# Substitutions in an antibody Fv against a single-stranded DNA-binding protein

The target is a single-stranded DNA-binding protein from Bacillales.

Target sequence: MDCLKLAIQEVENLNPGEMFLVKDLFKGYEWNRLAIGDRRSLGALFLHEVKYGELSGVIEIGIKSSANQQQYKKR

Starting Fv, with VH and VL each numbered sequentially: VH: QVQLVQSGAEVKKPGASVKVSCKAFGYTDTPYSIHWVRQAPGQGLEWVGWIIFHIGLTKYAQKFQGRVTMTRDTSISTAYMELSRLRSDDTAVYYCARPIRDPGGKLSYVWGQGTMVTVSS VL: DIQMTQSPSSVSASVGDRVTIACRASQDIYGYLNWYQQRPGKAPQLLIYAASSLASGVPSRFSGSGSGTDFTLTINSLQPEDFATYYCQQYYQRTRTFGGGTKLEIK

Backbone model:
């Protein structure tokens, strides 16, 4: 999953305390090119990495946005 | 049950490279990382790096940056760690390890048996 | 890199004793700390993760505490199988660093 790799790499560019959605790790046109199924898969795999993977020491799970999207916070 | 089996012991001269393999056996349908940890004789543990197996993304300890490369072959469930420009102080047992979760969600690690790498002139 | 300092480097104790082992990080690592046990000639085994969570299959006589920079592993009522070397490990910011280890020996 190339988009998961790109998302995890982009986390390095976030400052501590920044709130974000997974789509914020992409340029708008990069995100819009992803098929809907790929966006859903990316969301689930990113969350898995935050809960159980190598993002667990980096990213905190936040409250869902007003649009019911999972928010995250860089530590 | 998940098992990790590593390649056999290696003896190398300074300046050479070594590539250690770590083959996973058992059912695994969830994403996981492989960690590499080494231990020189009589010394403590030293983290070398990790690879997220299904995507190939790596992170290395600063000490090894530029000398270590971690790769994998998903078709044979095998991870590799290659260390180049070997020095005598790279003599160590090299372990691979992966996290697992029990049904209650508690973390554990499965470890390979270790691979002794001896670097001598 | 985040440096991890363990103390003491060794401790002698008897079966039934209570032992504490300390680990200090060079910067705030919040609660992103593991503890491992290593018996001679064996691979390490995870004991505690996230500073205080018991790993799978680990007896309740092991406990972890601390946050920020100062962490403690406690072993209540030592058993013969607990004589081993203990390592802390930080995993903040996707890197990992082990402490130097604490060898627990039978008195």

All structures and binding outcomes here are computed predictions, and experiments might show something different.

## 1. VL Y32T

Problem. True or false: VL Y32T, in CDR-L1, weakens predicted binding to the target.

Solution. False, predicted binding becomes stronger. The tyrosine lies against target S56, G57 and R75, whereas threonine touches only R75, the target's last residue. The ring may be too bulky to sit comfortably here. This mutant becomes the parent.

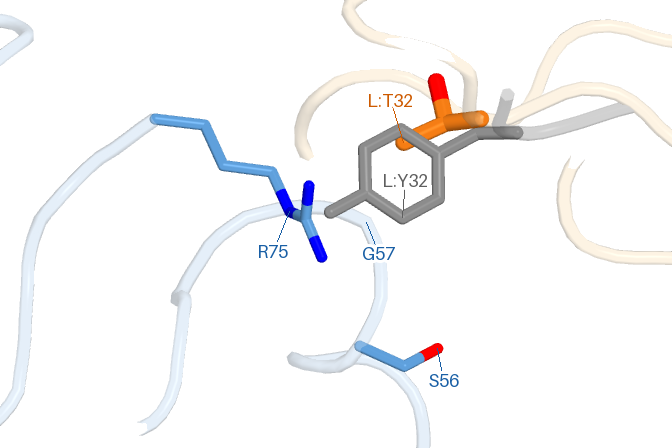
VL Y32T, with the old side chain in gray, the new one in orange, and target S56, G57 and R75 in blue. Throughout, dashed lines are the polar contacts of just the one model drawn; the discussion ignores those that don't recur across predictions.

## 2. VH S33N/VL Y92L

Problem. Is modelled complex formation favoured or disfavoured by VH S33N/VL Y92L, in CDR-H1 and CDR-L3?

Solution. Strongly disfavoured in the model. In the parent, VH S33 hydrogen-bonds to target E54, while VL Y92 rests against target R75 and hydrogen-bonds to its backbone. The mutant cannot be placed reliably on the target, so its contacts are unknown, and neither substitution can be blamed alone. The parent stays.

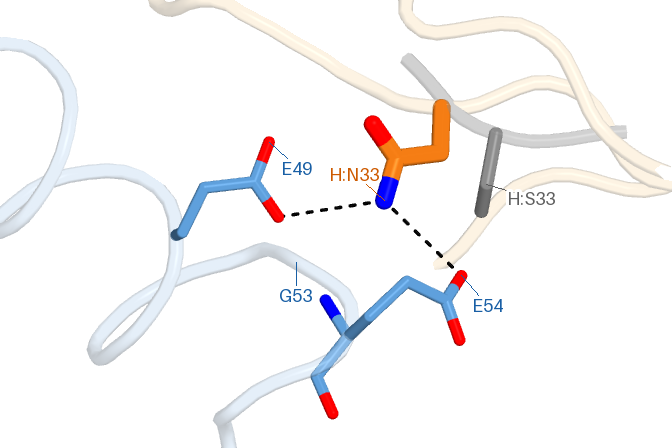
VH S33N, shown with target E49, G53 and E54.

## 3. VL Y92F/R94G

Problem. Is the CDR-L3 mutant VL Y92F/R94G predicted to bind more strongly than the parent?

Solution. No, it is predicted to be far weaker, and no dependable binding mode emerges. Phenylalanine lacks the hydroxyl of VL Y92, a possible source of the hydrogen bond to the target R75 backbone. Glycine removes the VL R94 side chain, which forms a salt bridge with target E12 and leans on target V58. Either loss could matter, and both substitutions are dropped.

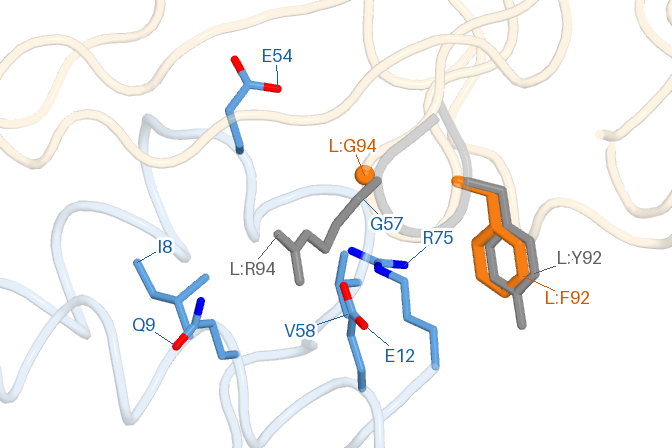
VL Y92F/R94G laid onto the parent's pose, with target residues including E12, V58 and R75.

## 4. VH I55Q

Problem. True or false: VH I55Q, in CDR-H2, makes the Fv a weaker binder in the model.

Solution. True, modelled binding becomes much weaker. Isoleucine sits against L4 and K5 on a target helix, where leucine and the hydrocarbon stem of lysine offer a nonpolar surface. A polar amide probably suits that surface poorly, although the mutant gives no trustworthy structure to inspect. The parent keeps I55.

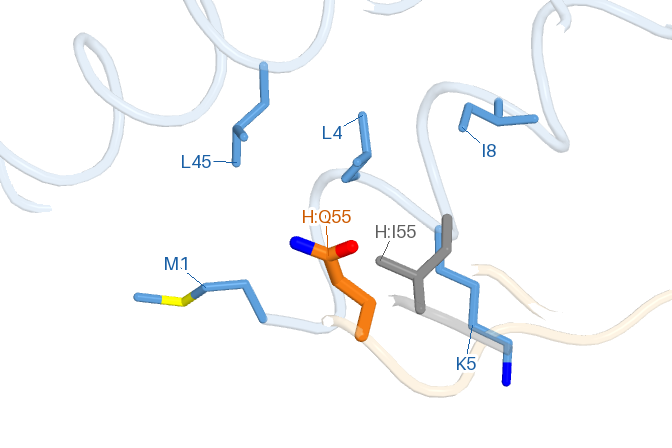
VH I55Q, shown with target M1, L4, K5, I8 and L45.

## 5. VH P31N/VL Y92D

Problem. Does VH P31N/VL Y92D, in CDR-H1 and CDR-L3, favour or disfavour predicted complex formation?

Solution. Neither; predicted formation is about the same. VH P31 rests on target H48 and makes a backbone hydrogen bond to it, while asparagine only grazes it. Aspartate at VL 92 trades the tyrosine's contacts with target R75 for a salt bridge. Elsewhere, VL Y30 reaches R75, and VL Q93 loses a backbone hydrogen bond with target G57. Gains and losses may cancel, and the parent is unchanged.

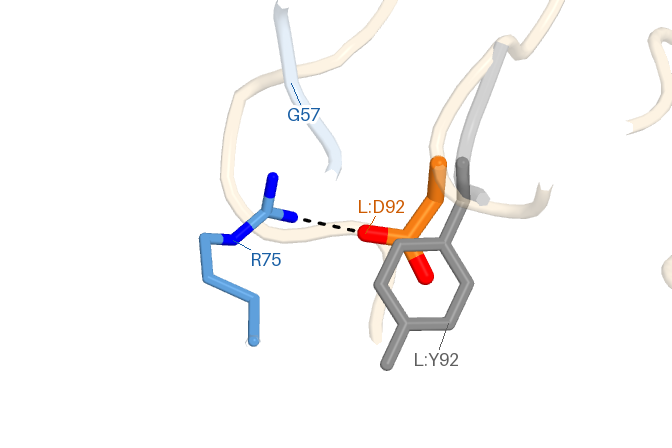
VL Y92D, shown with target G57 and R75.

## 6. VH I55R

Problem. Is the VH I55R mutant expected to be a stronger binder than the parent?

Solution. No, it is expected to be far weaker, and its position on the target is uncertain. Arginine would bring a positive charge to where isoleucine meets target L4 and K5, and might repel the lysine. Since neutral glutamine also fares badly, the simpler inference is that this position needs a hydrophobic side chain. I55 stays.

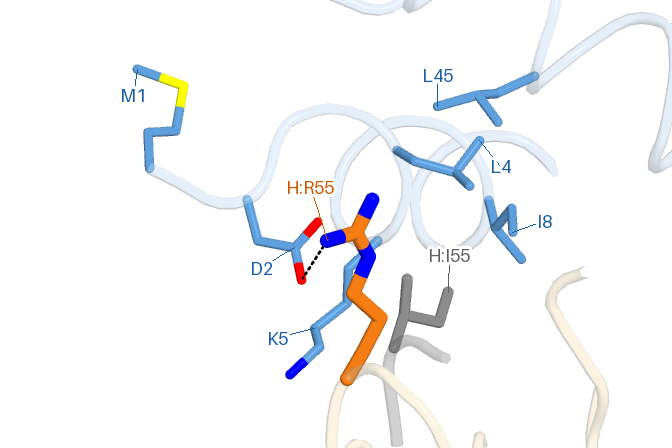
VH I55R, shown with target residues including L4, K5 and I8.

## 7. VL R94I

Problem. True or false: VL R94I lowers the computed affinity for the target.

Solution. True, computed affinity falls. Arginine pairs with target E12 and touches target V58, but the mutant docks differently, with isoleucine against target L4. A short, branched side chain may be unable to reach across the original site and hold CDR-L3 there. The substitution is not kept.

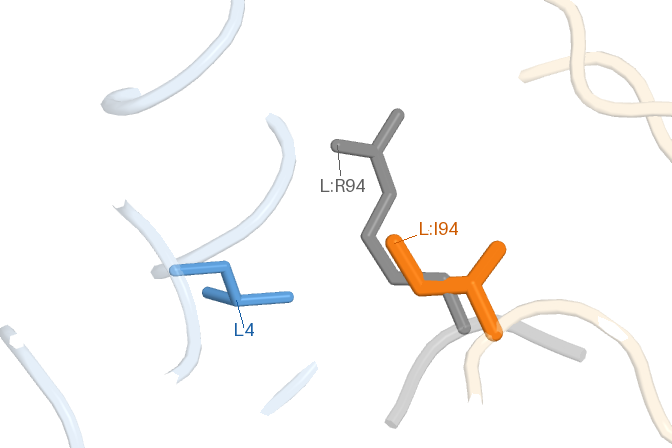
VL R94I near target L4, with the parent laid onto the mutant's pose.

## 8. VL R94G

Problem. Is predicted complex formation favoured or disfavoured by VL R94G alone?

Solution. Disfavoured, according to the prediction. The Fv again docks differently: position 94 loses target E12 and V58, and glycine merely brushes target E54. As with isoleucine, lost reach is a plausible cause. The setback is smaller than for VL Y92F/R94G, which suggests that Y92F adds harm in that pair. The parent stands.

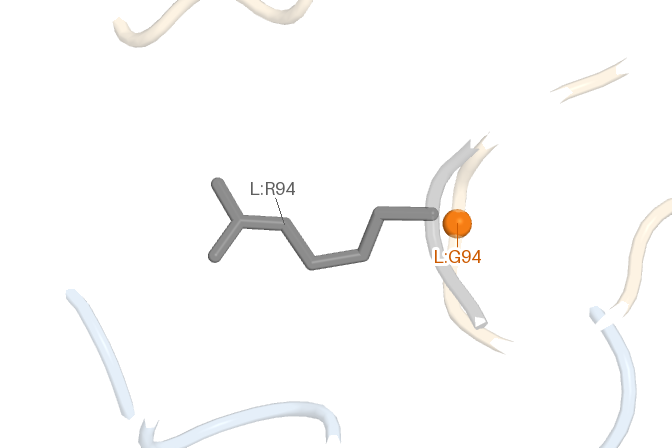
VL R94G, with the parent laid onto the mutant's pose and no target residue close enough to draw.

## 9. VH L57D

Problem. Is the CDR-H2 mutant VH L57D a stronger binder than the parent in the model?

Solution. No, modelled binding is far weaker. Leucine covers target K5, I8 and Q9, along the helix that VH I55 also touches. Aspartate could in principle pair with that lysine, but no reliable complex emerges. Burying a charge against target I8 probably costs more than any pairing returns. L57 is retained.

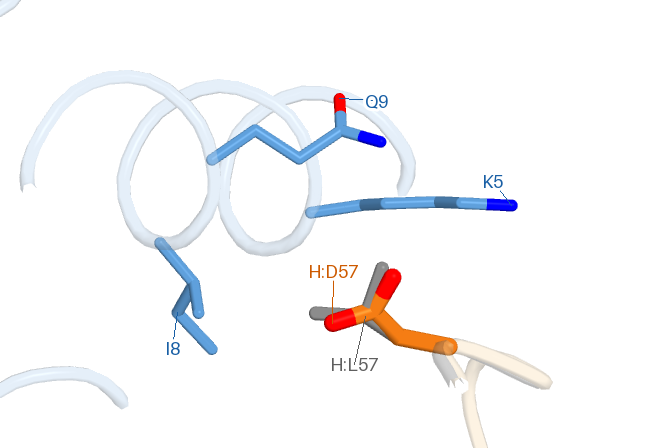
VH L57D laid onto the parent's pose, with target K5, I8 and Q9.

## 10. VH H54Y

Problem. True or false: VH H54Y, in CDR-H2, is predicted to make the Fv a weaker binder.

Solution. False; predicted binding barely shifts. Histidine has no lasting contact with the target, whereas tyrosine lies against target L4 and L45 and hydrogen-bonds to target E49. These added contacts do not explain the unchanged outcome, and the parent keeps H54.

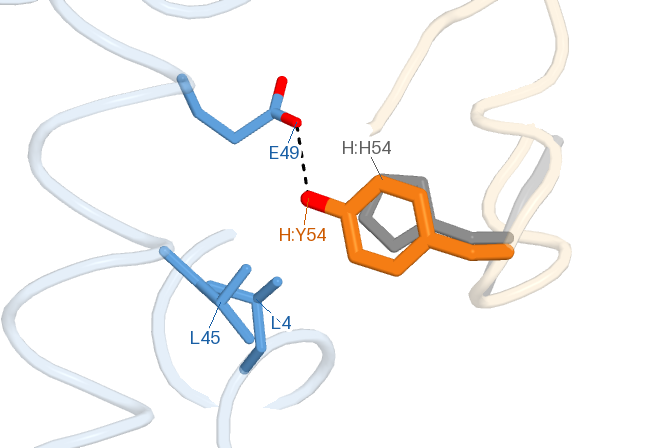
VH H54Y, shown with target L4, L45 and E49.

## 11. VL T32D/R94M

Problem. Is computed complex formation favoured or disfavoured by VL T32D/R94M?

Solution. Favoured, as computed. Aspartate turns the threonine's simple contact with target R75 into a salt bridge. Methionine gives up the arginine's salt bridge with target E12 but lies along target I8, E12 and L55. Its long, flexible chain may fill a space that isoleucine and glycine cannot.

Nearby, VL Y30 meets target R75, VL Y91 gains a backbone hydrogen bond to target S56, and target G57 exchanges its contacts with VL Y91 and Q93 for contact with VL Y92. Neither substitution can be credited alone, and both pass into the new parent.

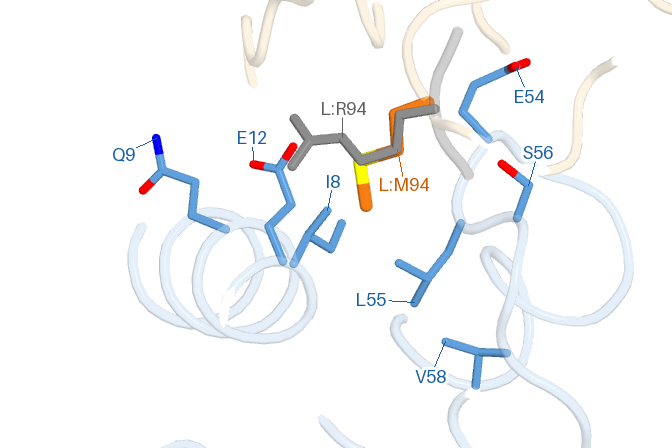
VL R94M, shown with target residues including I8, E12, L55 and V58.

## 12. VH S33T

Problem. Is the VH S33T mutant predicted to bind more tightly than the parent?

Solution. No, the two are predicted to be equivalent. Threonine keeps a hydroxyl and, like serine, nestles against target E54 and hydrogen-bonds to it, so the extra methyl group appears to fit. VL contacts around target S56 and G57 rearrange and VL M94 reaches target V11, with no net benefit. S33 stays.

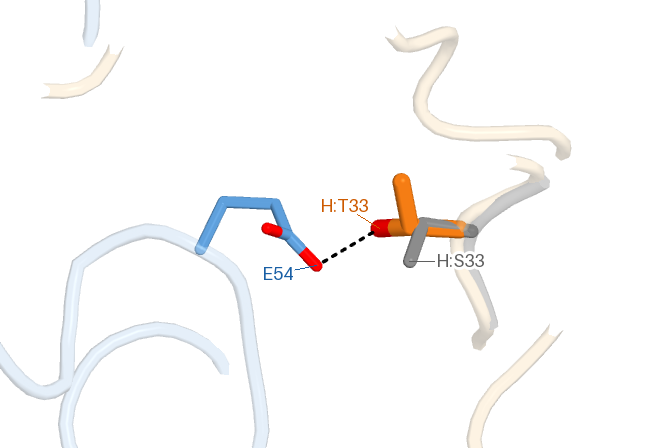
VH S33T, shown with target E54.

## 13. VH P31L

Problem. True or false: VH P31L weakens modelled binding.

Solution. False; modelled binding hardly moves. Leucine keeps the proline's contact with target H48 and extends to target L45 on the same helix. Together with the earlier double mutant carrying asparagine here, this suggests a tolerant position. The parent keeps P31.

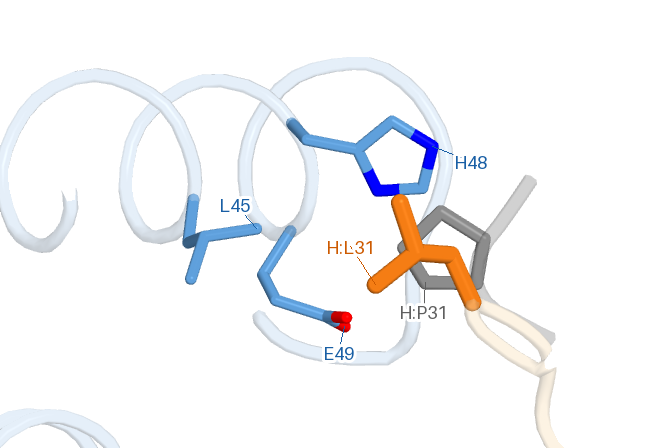
VH P31L, shown with target L45, H48 and E49.

## 14. VL R96A

Problem. Does VL R96A, in CDR-L3, favour or disfavour predicted complex formation?

Solution. Neither; predicted formation is essentially unaffected. Arginine forms a salt bridge with target E54 and a hydrogen bond to target S56, while alanine makes no persistent contact. VH W50 gains a hydrogen bond to E54, which may compensate, and VL contacts around target S56 and G57 reshuffle. The salt bridge seems dispensable, but R96 remains in the parent.

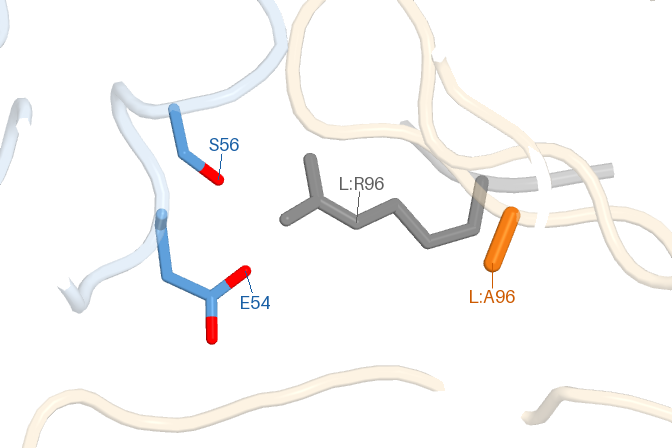
VL R96A, shown with target E54 and S56.

## 15. VL D32Y

Problem. Is the VL D32Y mutant expected to be a stronger binder than the parent?

Solution. No, it is expected to be far weaker. The restored tyrosine again lies against target S56, G57 and R75, but the salt bridge to R75 is gone. The Fv shifts, losing the VL Y91 hydrogen bond to S56 and the VL Y92 contact with G57. Tyrosine has now trailed both threonine and aspartate, so its bulk probably matters alongside the lost charge. D32 is retained.

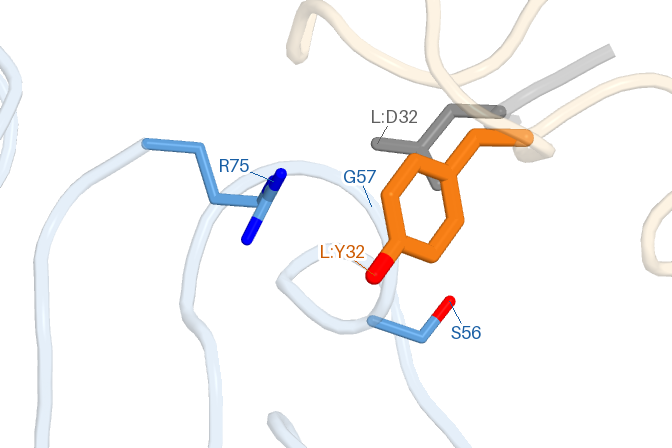
VL D32Y, shown with target S56, G57 and R75.

## 16. VH S33I

Problem. True or false: VH S33I reduces predicted affinity.

Solution. True, predicted affinity drops sharply, and the model settles on no convincing complex. Isoleucine cannot reproduce the serine's hydrogen bond to target E54. Threonine is also branched at its beta carbon yet is tolerated, so the missing hydroxyl or the greater bulk is the likelier cause. The parent keeps S33.

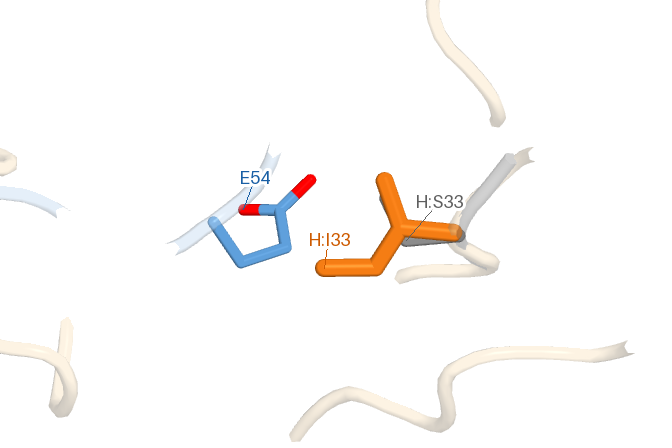
VH S33I laid onto the parent's pose, with target E54.

## 17. VH R101Y

Problem. Is modelled complex formation favoured or disfavoured by VH R101Y, in CDR-H3?

Solution. Strongly favoured in the model. Arginine only skims target K51 and Y52, whereas tyrosine settles against Y52. Contact between aromatic rings plausibly helps, as may removing a positive charge near K51.

Elsewhere, VL D32 and Y91 replace VL Y92 against target G57, and VL M94 reaches target V11. VH I52 loses touch with target E54, and VL Y91 loses its hydrogen bond to target S56. Similar VL shifts accompany VH S33T without benefit, which points to the new ring as the main cause. This mutant becomes the parent.

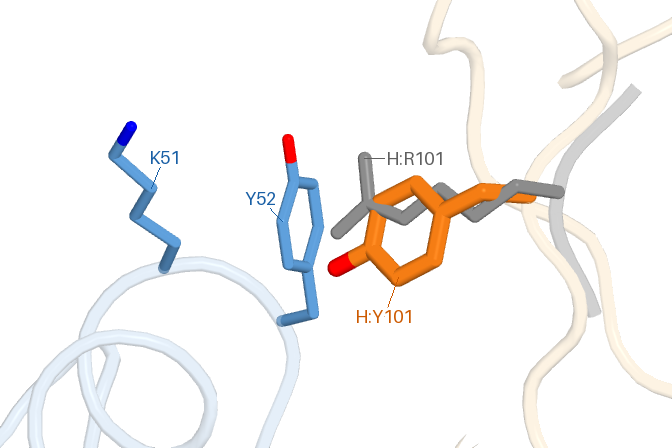
VH R101Y, shown with target K51 and Y52.

## What this target wants from a binder

The best design carries VH R101Y and VL Y32D/R94M relative to the start. It is predicted to bind far more strongly than the starting Fv, and its interface is modelled with confidence.

Final sequence: VH: QVQLVQSGAEVKKPGASVKVSCKAFGYTDTPYSIHWVRQAPGQGLEWVGWIIFHIGLTKYAQKFQGRVTMTRDTSISTAYMELSRLRSDDTAVYYCARPIYDPGGKLSYVWGQGTMVTVSS VL: DIQMTQSPSSVSASVGDRVTIACRASQDIYGDLNWYQQRPGKAPQLLIYAASSLASGVPSRFSGSGSGTDFTLTINSLQPEDFATYYCQQYYQMTRTFGGGTKLEIK

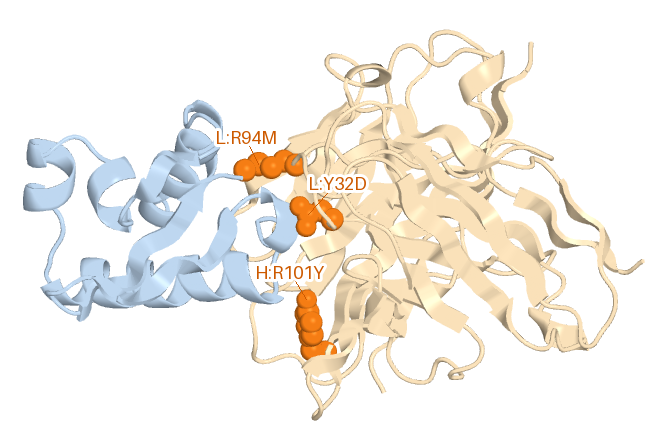
The whole final complex, with the target in pale blue, the Fv in pale orange, and the side chains that differ from the start as orange spheres.

The predictions favour hydrophobic side chains at VH 55 and 57, against the target helix bearing L4, K5 and I8, and an aromatic ring at VH 101, against target Y52. At target E54 they favour a small hydroxyl-bearing residue, serine or threonine, at VH 33. VH H35 and W50 also contact E54, and VH K59 pairs with target E12, though these positions are untested.

In VL, the preferred combination is aspartate at 32, paired with target R75, and methionine at 94, along target V11, E12 and V58. Length appears to matter more than charge at VL 94. VL Y92 also holds target R75, but is never varied alone. The substitutions tried at VH 31, VH 54 and VL 96 change predicted binding little, even when contacts appear or vanish.

The predictions argue against polar or charged residues at VH 55, aspartate at VH 57, isoleucine at VH 33, tyrosine at VL 32, and short residues such as glycine or isoleucine at VL 94.